# Side-chain changes in a minibinder against 6-carboxy-5,6,7,8-tetrahydropterin synthase

The target is 6-carboxy-5,6,7,8-tetrahydropterin synthase from Desulfovibrionaceae, possibly a single domain of it. The site spans strand residues Ser14 to Ala16 and His30 to Asn33, along with loops that carry Arg18, Cys26 to Met29 and Asp68 to Cys71. A 67-residue minibinder meets this surface with its second and third helices. Every structure and outcome here comes from prediction, with no binding measured.

Target sequence: MPPIYTIAVAGDFSAAHRLPGHPGPCAAMHGHNFQVTAEICADSLINGMVADFLDVRTAMDAIFADLDHACLNDVPALDPPTAEVLAGYILSRLKARLDDGRVRVTAVTVVESRGLAATCREA

Starting design: MKTVRELLIEALEAFAEGDDDRTFERLNEIGDALEAAGDEEGLEANDELFMVILSLVRERRRREAAQ

Backbone model:
Amino acid sequence: MPPIYTIAVAGDFSAAHRLPGHPGPCAAMHGHNFQVTAEICADSLINGMVADFLDVRTAMDAIFADLDHACLNDVPALDPPTAEVLAGYILSRLKARLDDGRVRVTAVTVVESRGLAATCREA
Amino acid sequence: MKTVRELLIEALEAFAEGDDDRTFERLNEIGDALEAAGDEEGLEANDELFMVILSLVRERRRREAAQ
Repeated sequence: MPPIYTIAVAGDFSAAHRLPGHPGPCAAMHGHNFQVTAEICADSLINGMVADFLDVRTAMDAIFADLDHACLNDVPALDPPTAEVLAGYILSRLKARLDDGRVRVTAVTVVESRGLAATCREA
Repeated sequence: MKTVRELLIEALEAFAEGDDDRTFERLNEIGDALEAAGDEEGLEANDELFMVILSLVRERRRREAAQ
């Protein structure tokens, strides 16, 4: 069977959110520097690469521009704005920008704080 | 036991050092303390402070990226 090559590309953005399940209407806002890692794979290389790092970073930064310095509760696609939902949103947006017949974005991991991470992975 | 005032000072010091993780950690602790106390006015003020700090982090990063 041919090998599968995977790269991981990291980025971050800062935002705040309020999460459901808190007693009462006065849930505190929490802010984080969200660390994001995207995994991209291919079964063949072009110029020795799965994908150009700068192209991947550009796509990530374009997605982050809508999230950076925002209250994520104001982003309609993020309801609720959990790390899990955020990971799925970013994965979906990256796949729309980067997937092709050879290259696939397979996972996004969002680290909210030390010890708190969520991954959305393609099945 | 750190007071809200002490946490705020630490958050601002962390921001000045460029340590955004610690900045947010201290602000989150302030919010949690105000929430636990049922201080609705404090929470509103803290939310406004949060949005200001986020804006300042964005501006610092934009300036650094332009250099």

Each trial alters the working design, the best so far, and is compared with it.

## Trial 1: Glu35Asp and Arg61Glu

Binder Glu35 hydrogen-bonds to target His22 and the Ala28 backbone, while binder Arg61 hydrogen-bonds to target Ser14 and Asn33. Replacing them with aspartate and glutamate is predicted to destabilize the complex. The shorter Asp35 retains only the His22 bond, and Glu61 brings a negative charge near target Asp68. Lost reach and repulsion may both contribute.

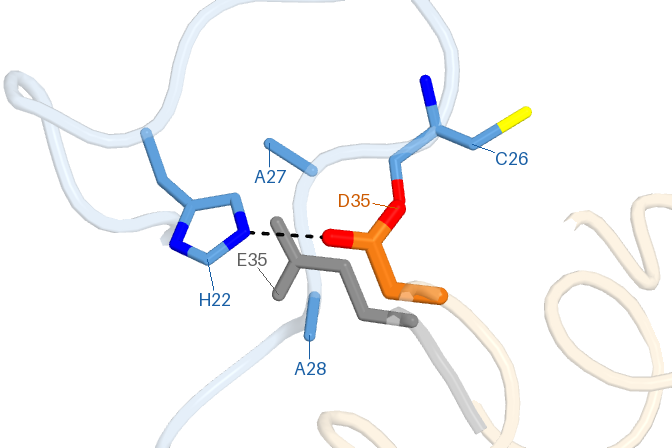
Glu35Asp beside target His22 and Ala28, with the old side chain gray, the new one orange and target residues blue. In every panel, a dashed line is a polar contact in that particular model; some don't hold up in repeat predictions, and the text doesn't count them.

## Trial 2: Asp32Val and Leu43Met

Valine replaces binder Asp32, which hydrogen-bonds to target His30, and methionine replaces Leu43, which rests against target Cys26 and Ala28. The predicted effect is negative. Val32 touches target Pro25 instead, and Met43 keeps only Ala28. New polar contacts elsewhere apparently do not offset the losses.

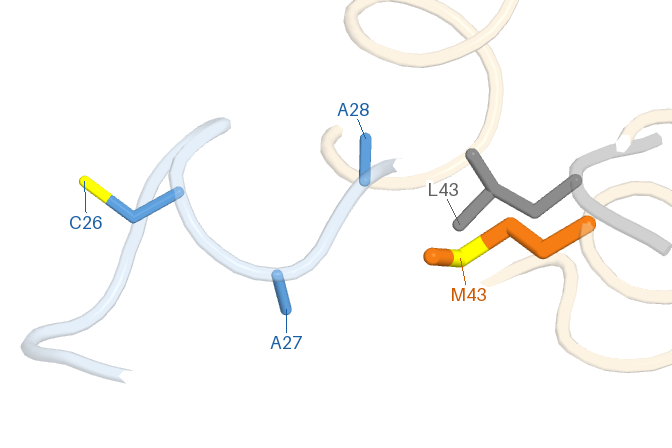
Leu43Met near target Cys26, Ala27 and Ala28.

## Trial 3: Glu35Arg and Asp47Phe

Binder Glu35, at the target's His22 and Ala28, becomes arginine, and Asp47, salt-bridged to target Arg18, becomes phenylalanine. This variant is inferior by the score. Arg35 still bonds to His22 but not to the Ala28 backbone. Phe47 lies against target Arg18 and Met29 with no charge to offer the arginine, a plausible cost.

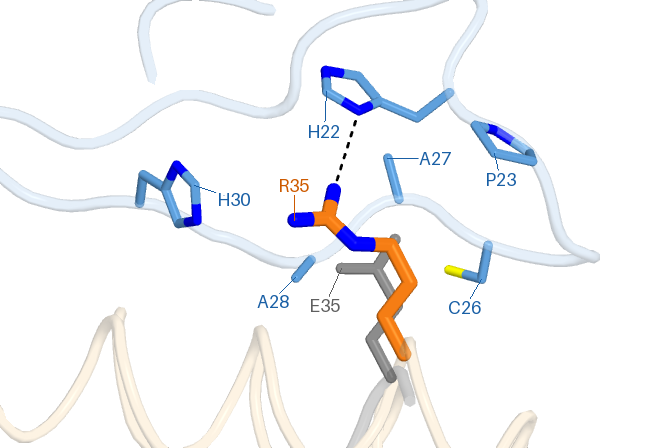
Glu35Arg among target His22, Cys26, Ala28 and His30.

## Trial 4: Phe24Gln

Binder Phe24, in the second helix, covers target Ser14, Gly31 and His32. Glutamine here is predicted to stabilize the complex, and it enters the working design. Gln24 stays against Gly31 and His32 and adds a hydrogen bond to target Asn33, while binder Arg61 gains a salt bridge to target Asp68. This polar stretch of strand probably suits an amide better than a ring that cannot form conventional hydrogen bonds.

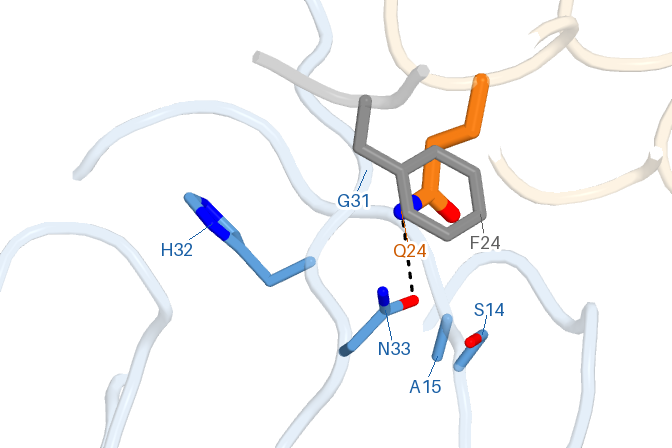
Phe24Gln against target Ser14, Gly31, His32 and Asn33.

## Trial 5: Glu35Gln

Glutamine removes the charge of binder Glu35, which hydrogen-bonds to target His22. The predicted effect is neutral, and the working design keeps glutamate. Gln35 bonds to the target's Ala28 backbone instead. One hydrogen bond seems to substitute for another, suggesting that the charge is dispensable.

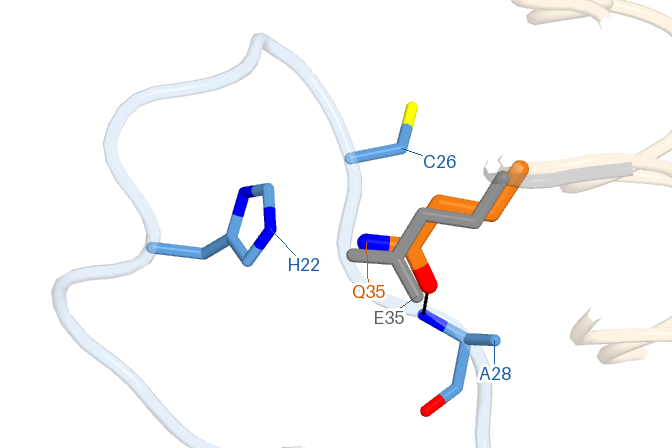
Glu35Gln near target His22, Cys26 and Ala28.

## Trial 6: Asn28Glu

Binder Asn28 lies against target His30 and hydrogen-bonds to the Gly31 backbone. With glutamate in its place, the predicted effect is strongly negative. The binder has no reliable modelled placement, so new contacts cannot be read. A longer, charged side chain with no hydrogen to donate probably fits poorly so close to the target's backbone.

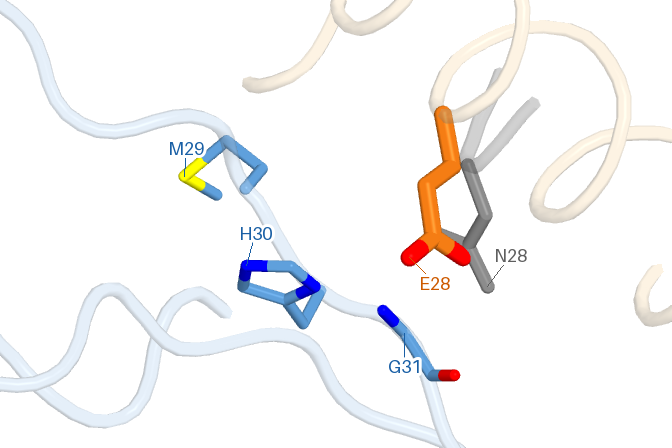
Asn28Glu beside target Met29, His30 and Gly31.

## Trial 7: Leu43Val and Leu54Lys

Binder Leu43, on target Cys26 and Ala28, shortens to valine, and Leu54, on target Ala16 and His69, becomes lysine. Together they are predicted to destabilize the complex. Val43 loses Cys26. Lys54 hydrogen-bonds to target Ser14 and His69, but the salt bridge from binder Arg61 to target Asp68 disappears. The new bonds may not repay the weaker packing and the cost of partly burying a charge.

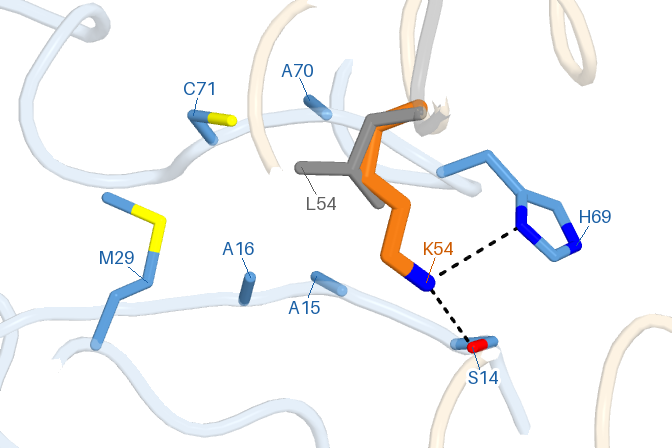
Leu54Lys among target Ser14, Ala15, Ala16 and His69.

## Trial 8: Asp20His and Asp32Ser

Histidine replaces binder Asp20, which only grazes target His69, and serine replaces Asp32, the hydrogen-bond partner of target His30. By the score, the pair is inferior. His20 remains marginal, and Ser32 is left with faint contact to His30. The missing bond is a likely cause, as with valine at 32, although neither trial isolates that position.

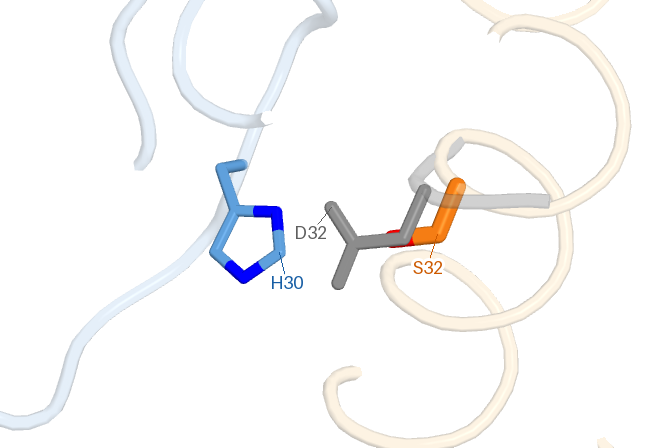
Asp32Ser next to target His30.

## Trial 9: Asp20Leu

Binder Asp20, at the fringe of target His69, now changes alone to leucine. This is predicted to destabilize the complex greatly. Leu20 makes fuller contact with His69, but binder Gln24 loses its bond to target Asn33. The leucine may disturb the neighboring polar contacts, though these differences do not fully explain so large a drop.

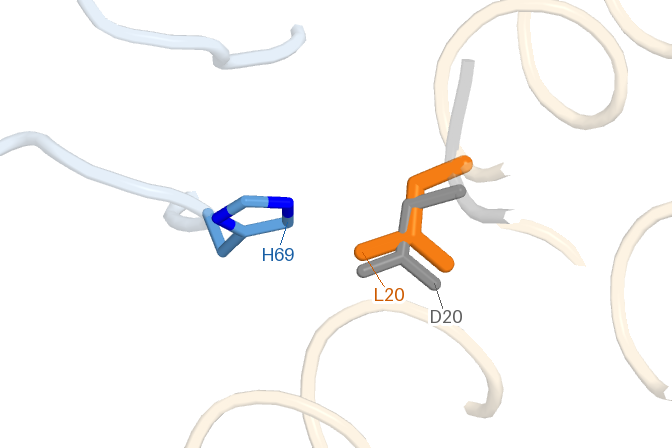
Asp20Leu next to target His69.

## Trial 10: Asp47Glu and Arg61Leu

Binder Asp47, paired with target Arg18, lengthens to glutamate, and Arg61, paired with target Asp68 and touching His69, becomes leucine. The result is far inferior by the score, and the prediction settles on no dependable binding arrangement. Leucine cannot form a salt bridge, and glutamate may misplace its charge, so both ion pairs could be compromised.

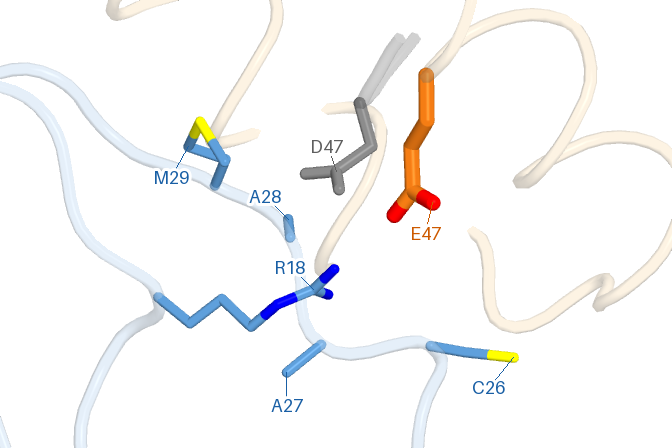
Asp47Glu near target Arg18 and Met29, with the variant laid onto the earlier design's pose.

## Trial 11: Phe50Trp and Leu54Tyr

Tryptophan replaces binder Phe50, which contacts target Ala16, Met29 and His30, and tyrosine replaces Leu54, which contacts target Ala16 and His69. The predicted effect is positive, and both changes join the working design. Trp50 extends to target Gly31 and hydrogen-bonds to the Met29 backbone, while Tyr54 also reaches target Ala15 and Ala70. The target's small alanines and glycine probably leave room for broad rings, but the gain cannot be assigned to either change alone.

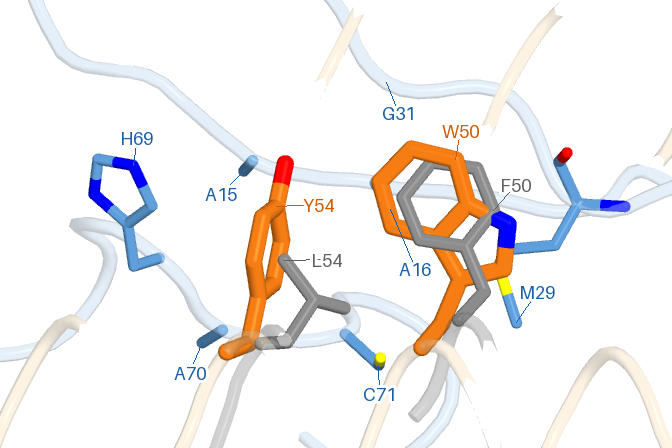
Phe50Trp and Leu54Tyr against target Ala15, Ala16, Met29, Gly31, His69 and Ala70.

## Trial 12: Asn28Gln

Glutamine adds a methylene to binder Asn28, the partner of target His30 and the Gly31 backbone. The longer amide is inferior by the score. Gln28 preserves those contacts, and binder Asp20 and Asp21 gain bonds to target His69, but the bonds from Gln24 to target Asn33 and from Asp32 to target His30 are lost. Extra length probably shifts the helix, which would also fit the glutamate result.

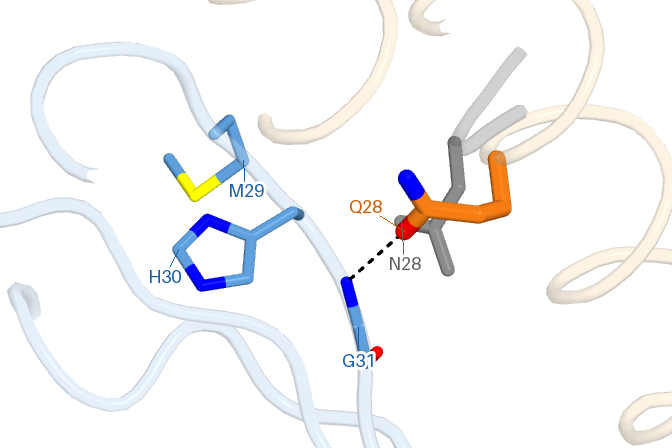
Asn28Gln beside target Met29, His30 and Gly31.

## Trial 13: Trp50Asp

Binder Trp50, spanning target Ala16 and Met29 to Gly31, becomes aspartate. The predicted effect is severely negative, and the binder's position becomes uncertain. A small carboxylate would leave the space under the ring unfilled and put a charge where both phenylalanine and tryptophan supply nonpolar surface.

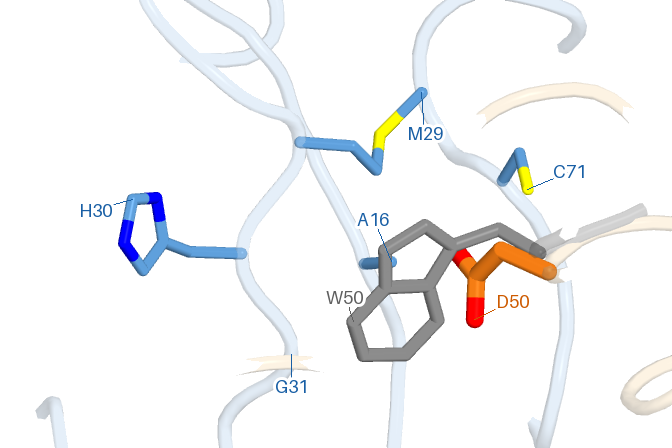
Trp50Asp near target Ala16, Met29, His30 and Gly31, with the variant laid onto the earlier design's pose.

## Trial 14: Tyr54Ser and Arg58Ile

Serine replaces binder Tyr54, which covers target Ala15, Ala16, His69 and Ala70, and isoleucine replaces Arg58, which lies along target His69 and bonds to its backbone. The pair is predicted to destabilize the complex sharply, leaving no trustworthy model of the interface. Losing both the ring and the hydrogen-bond donor probably removes much of the hold on the His69 loop.

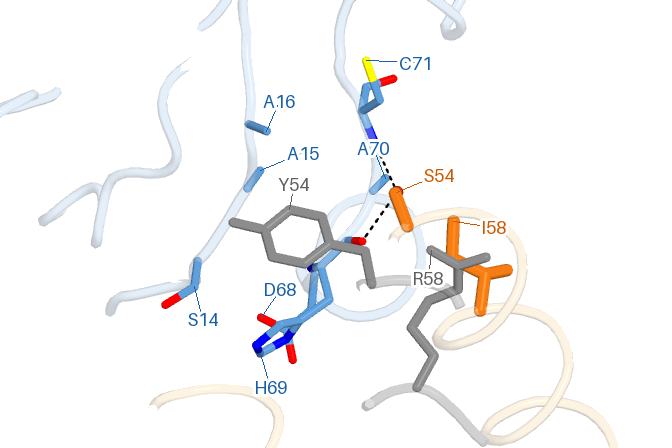
Tyr54Ser and Arg58Ile near target Ala15, Ala16, His69 and Ala70.

## Trial 15: Thr23Ser and Met51Arg

Binder Thr23, which has no consistent target contact, becomes serine, and Met51, which touches target Cys71, becomes arginine. This variant is superior by the score and becomes the working design. Arg51 keeps the Cys71 contact and forms a salt bridge with target Asp74, while Ser23 also lacks a steady partner. The ion pair is the likelier source of the gain, although the changes are not tested separately.

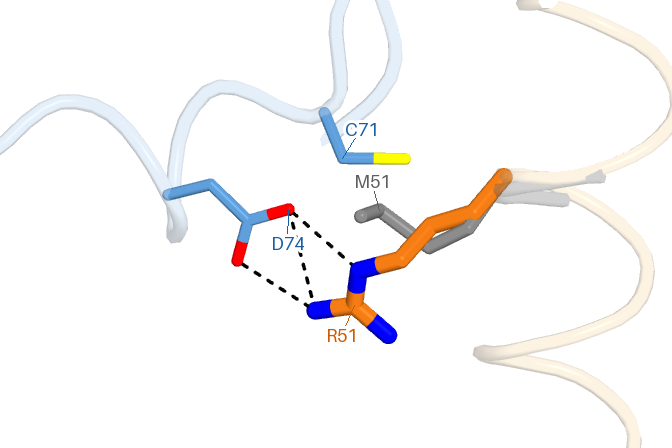
Met51Arg beside target Cys71 and Asp74.

## Trial 16: Gln24Phe

Binder Gln24, which touches target Gly31 and hydrogen-bonds to Asn33, reverts to phenylalanine. The predicted effect is strongly negative. Phe24 contacts target Ser14 and Gly31 to Asn33 but forms no hydrogen bond, and binder Trp50 loses both its bond to the target's Met29 backbone and its contact with His30. The ring may crowd the tryptophan out of position, and the result agrees with the earlier preference for glutamine.

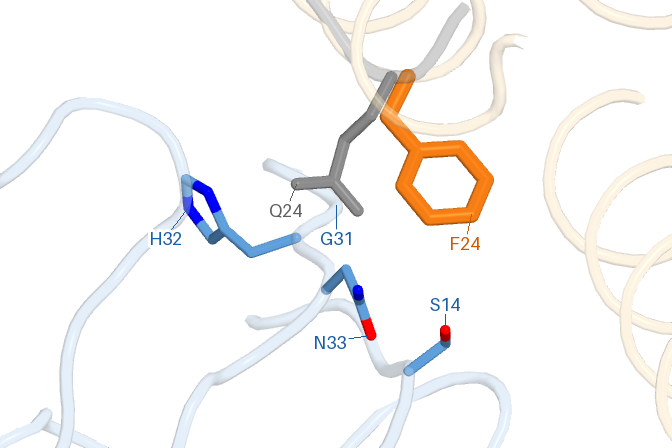
Gln24Phe against target Ser14, Gly31, His32 and Asn33, with the old binder laid onto the new pose.

## The final design

The best design is that of trial 15, carrying Thr23Ser, Phe24Gln, Phe50Trp, Met51Arg and Leu54Tyr. It is far superior to the start by the score, and its interface is predicted with confidence.

Final design: MKTVRELLIEALEAFAEGDDDRSQERLNEIGDALEAAGDEEGLEANDELWRVIYSLVRERRRREAAQ

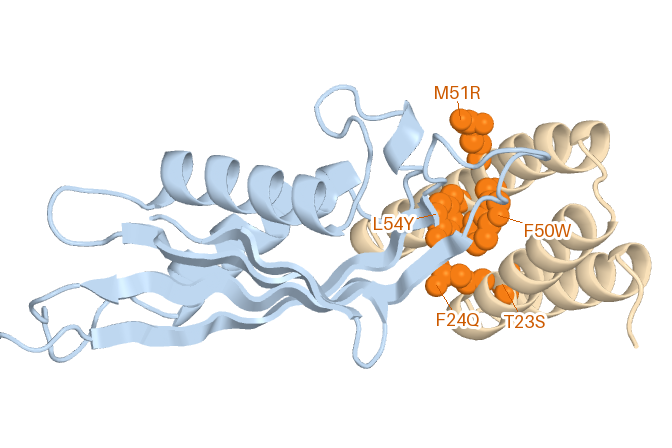
The whole final complex, with the target pale blue, the binder pale orange and side chains that differ from the start as orange spheres.

## What the target wants from a binder

On the binder's second helix, the predictions favor polar side chains of the right length: Gln24 for target Asn33, Asn28 for the target's Gly31 backbone and probably Asp32 for target His30. Position 35 accepts glutamate or glutamine.

On the third helix, they favor the aromatic pair Trp50 and Tyr54 over the target's alanines and Met29, with Leu43 against target Cys26 and Ala28. Complementary charges surround the rings: binder Asp47 meets target Arg18, Arg51 meets target Asp74, and Arg61 meets target Asp68. Binder Arg58 holds the target's His69 backbone. Apart from position 50, the evidence for this helix comes from paired changes.

The predictions disfavor phenylalanine at binder position 24, a longer side chain at 28, leucine at 20 and aspartate at 50. Paired trials also argue against a small or charged residue at 54 and against removing the charges at 47 and 61. Added contact is not enough to improve predicted binding when it disrupts neighboring hydrogen bonds.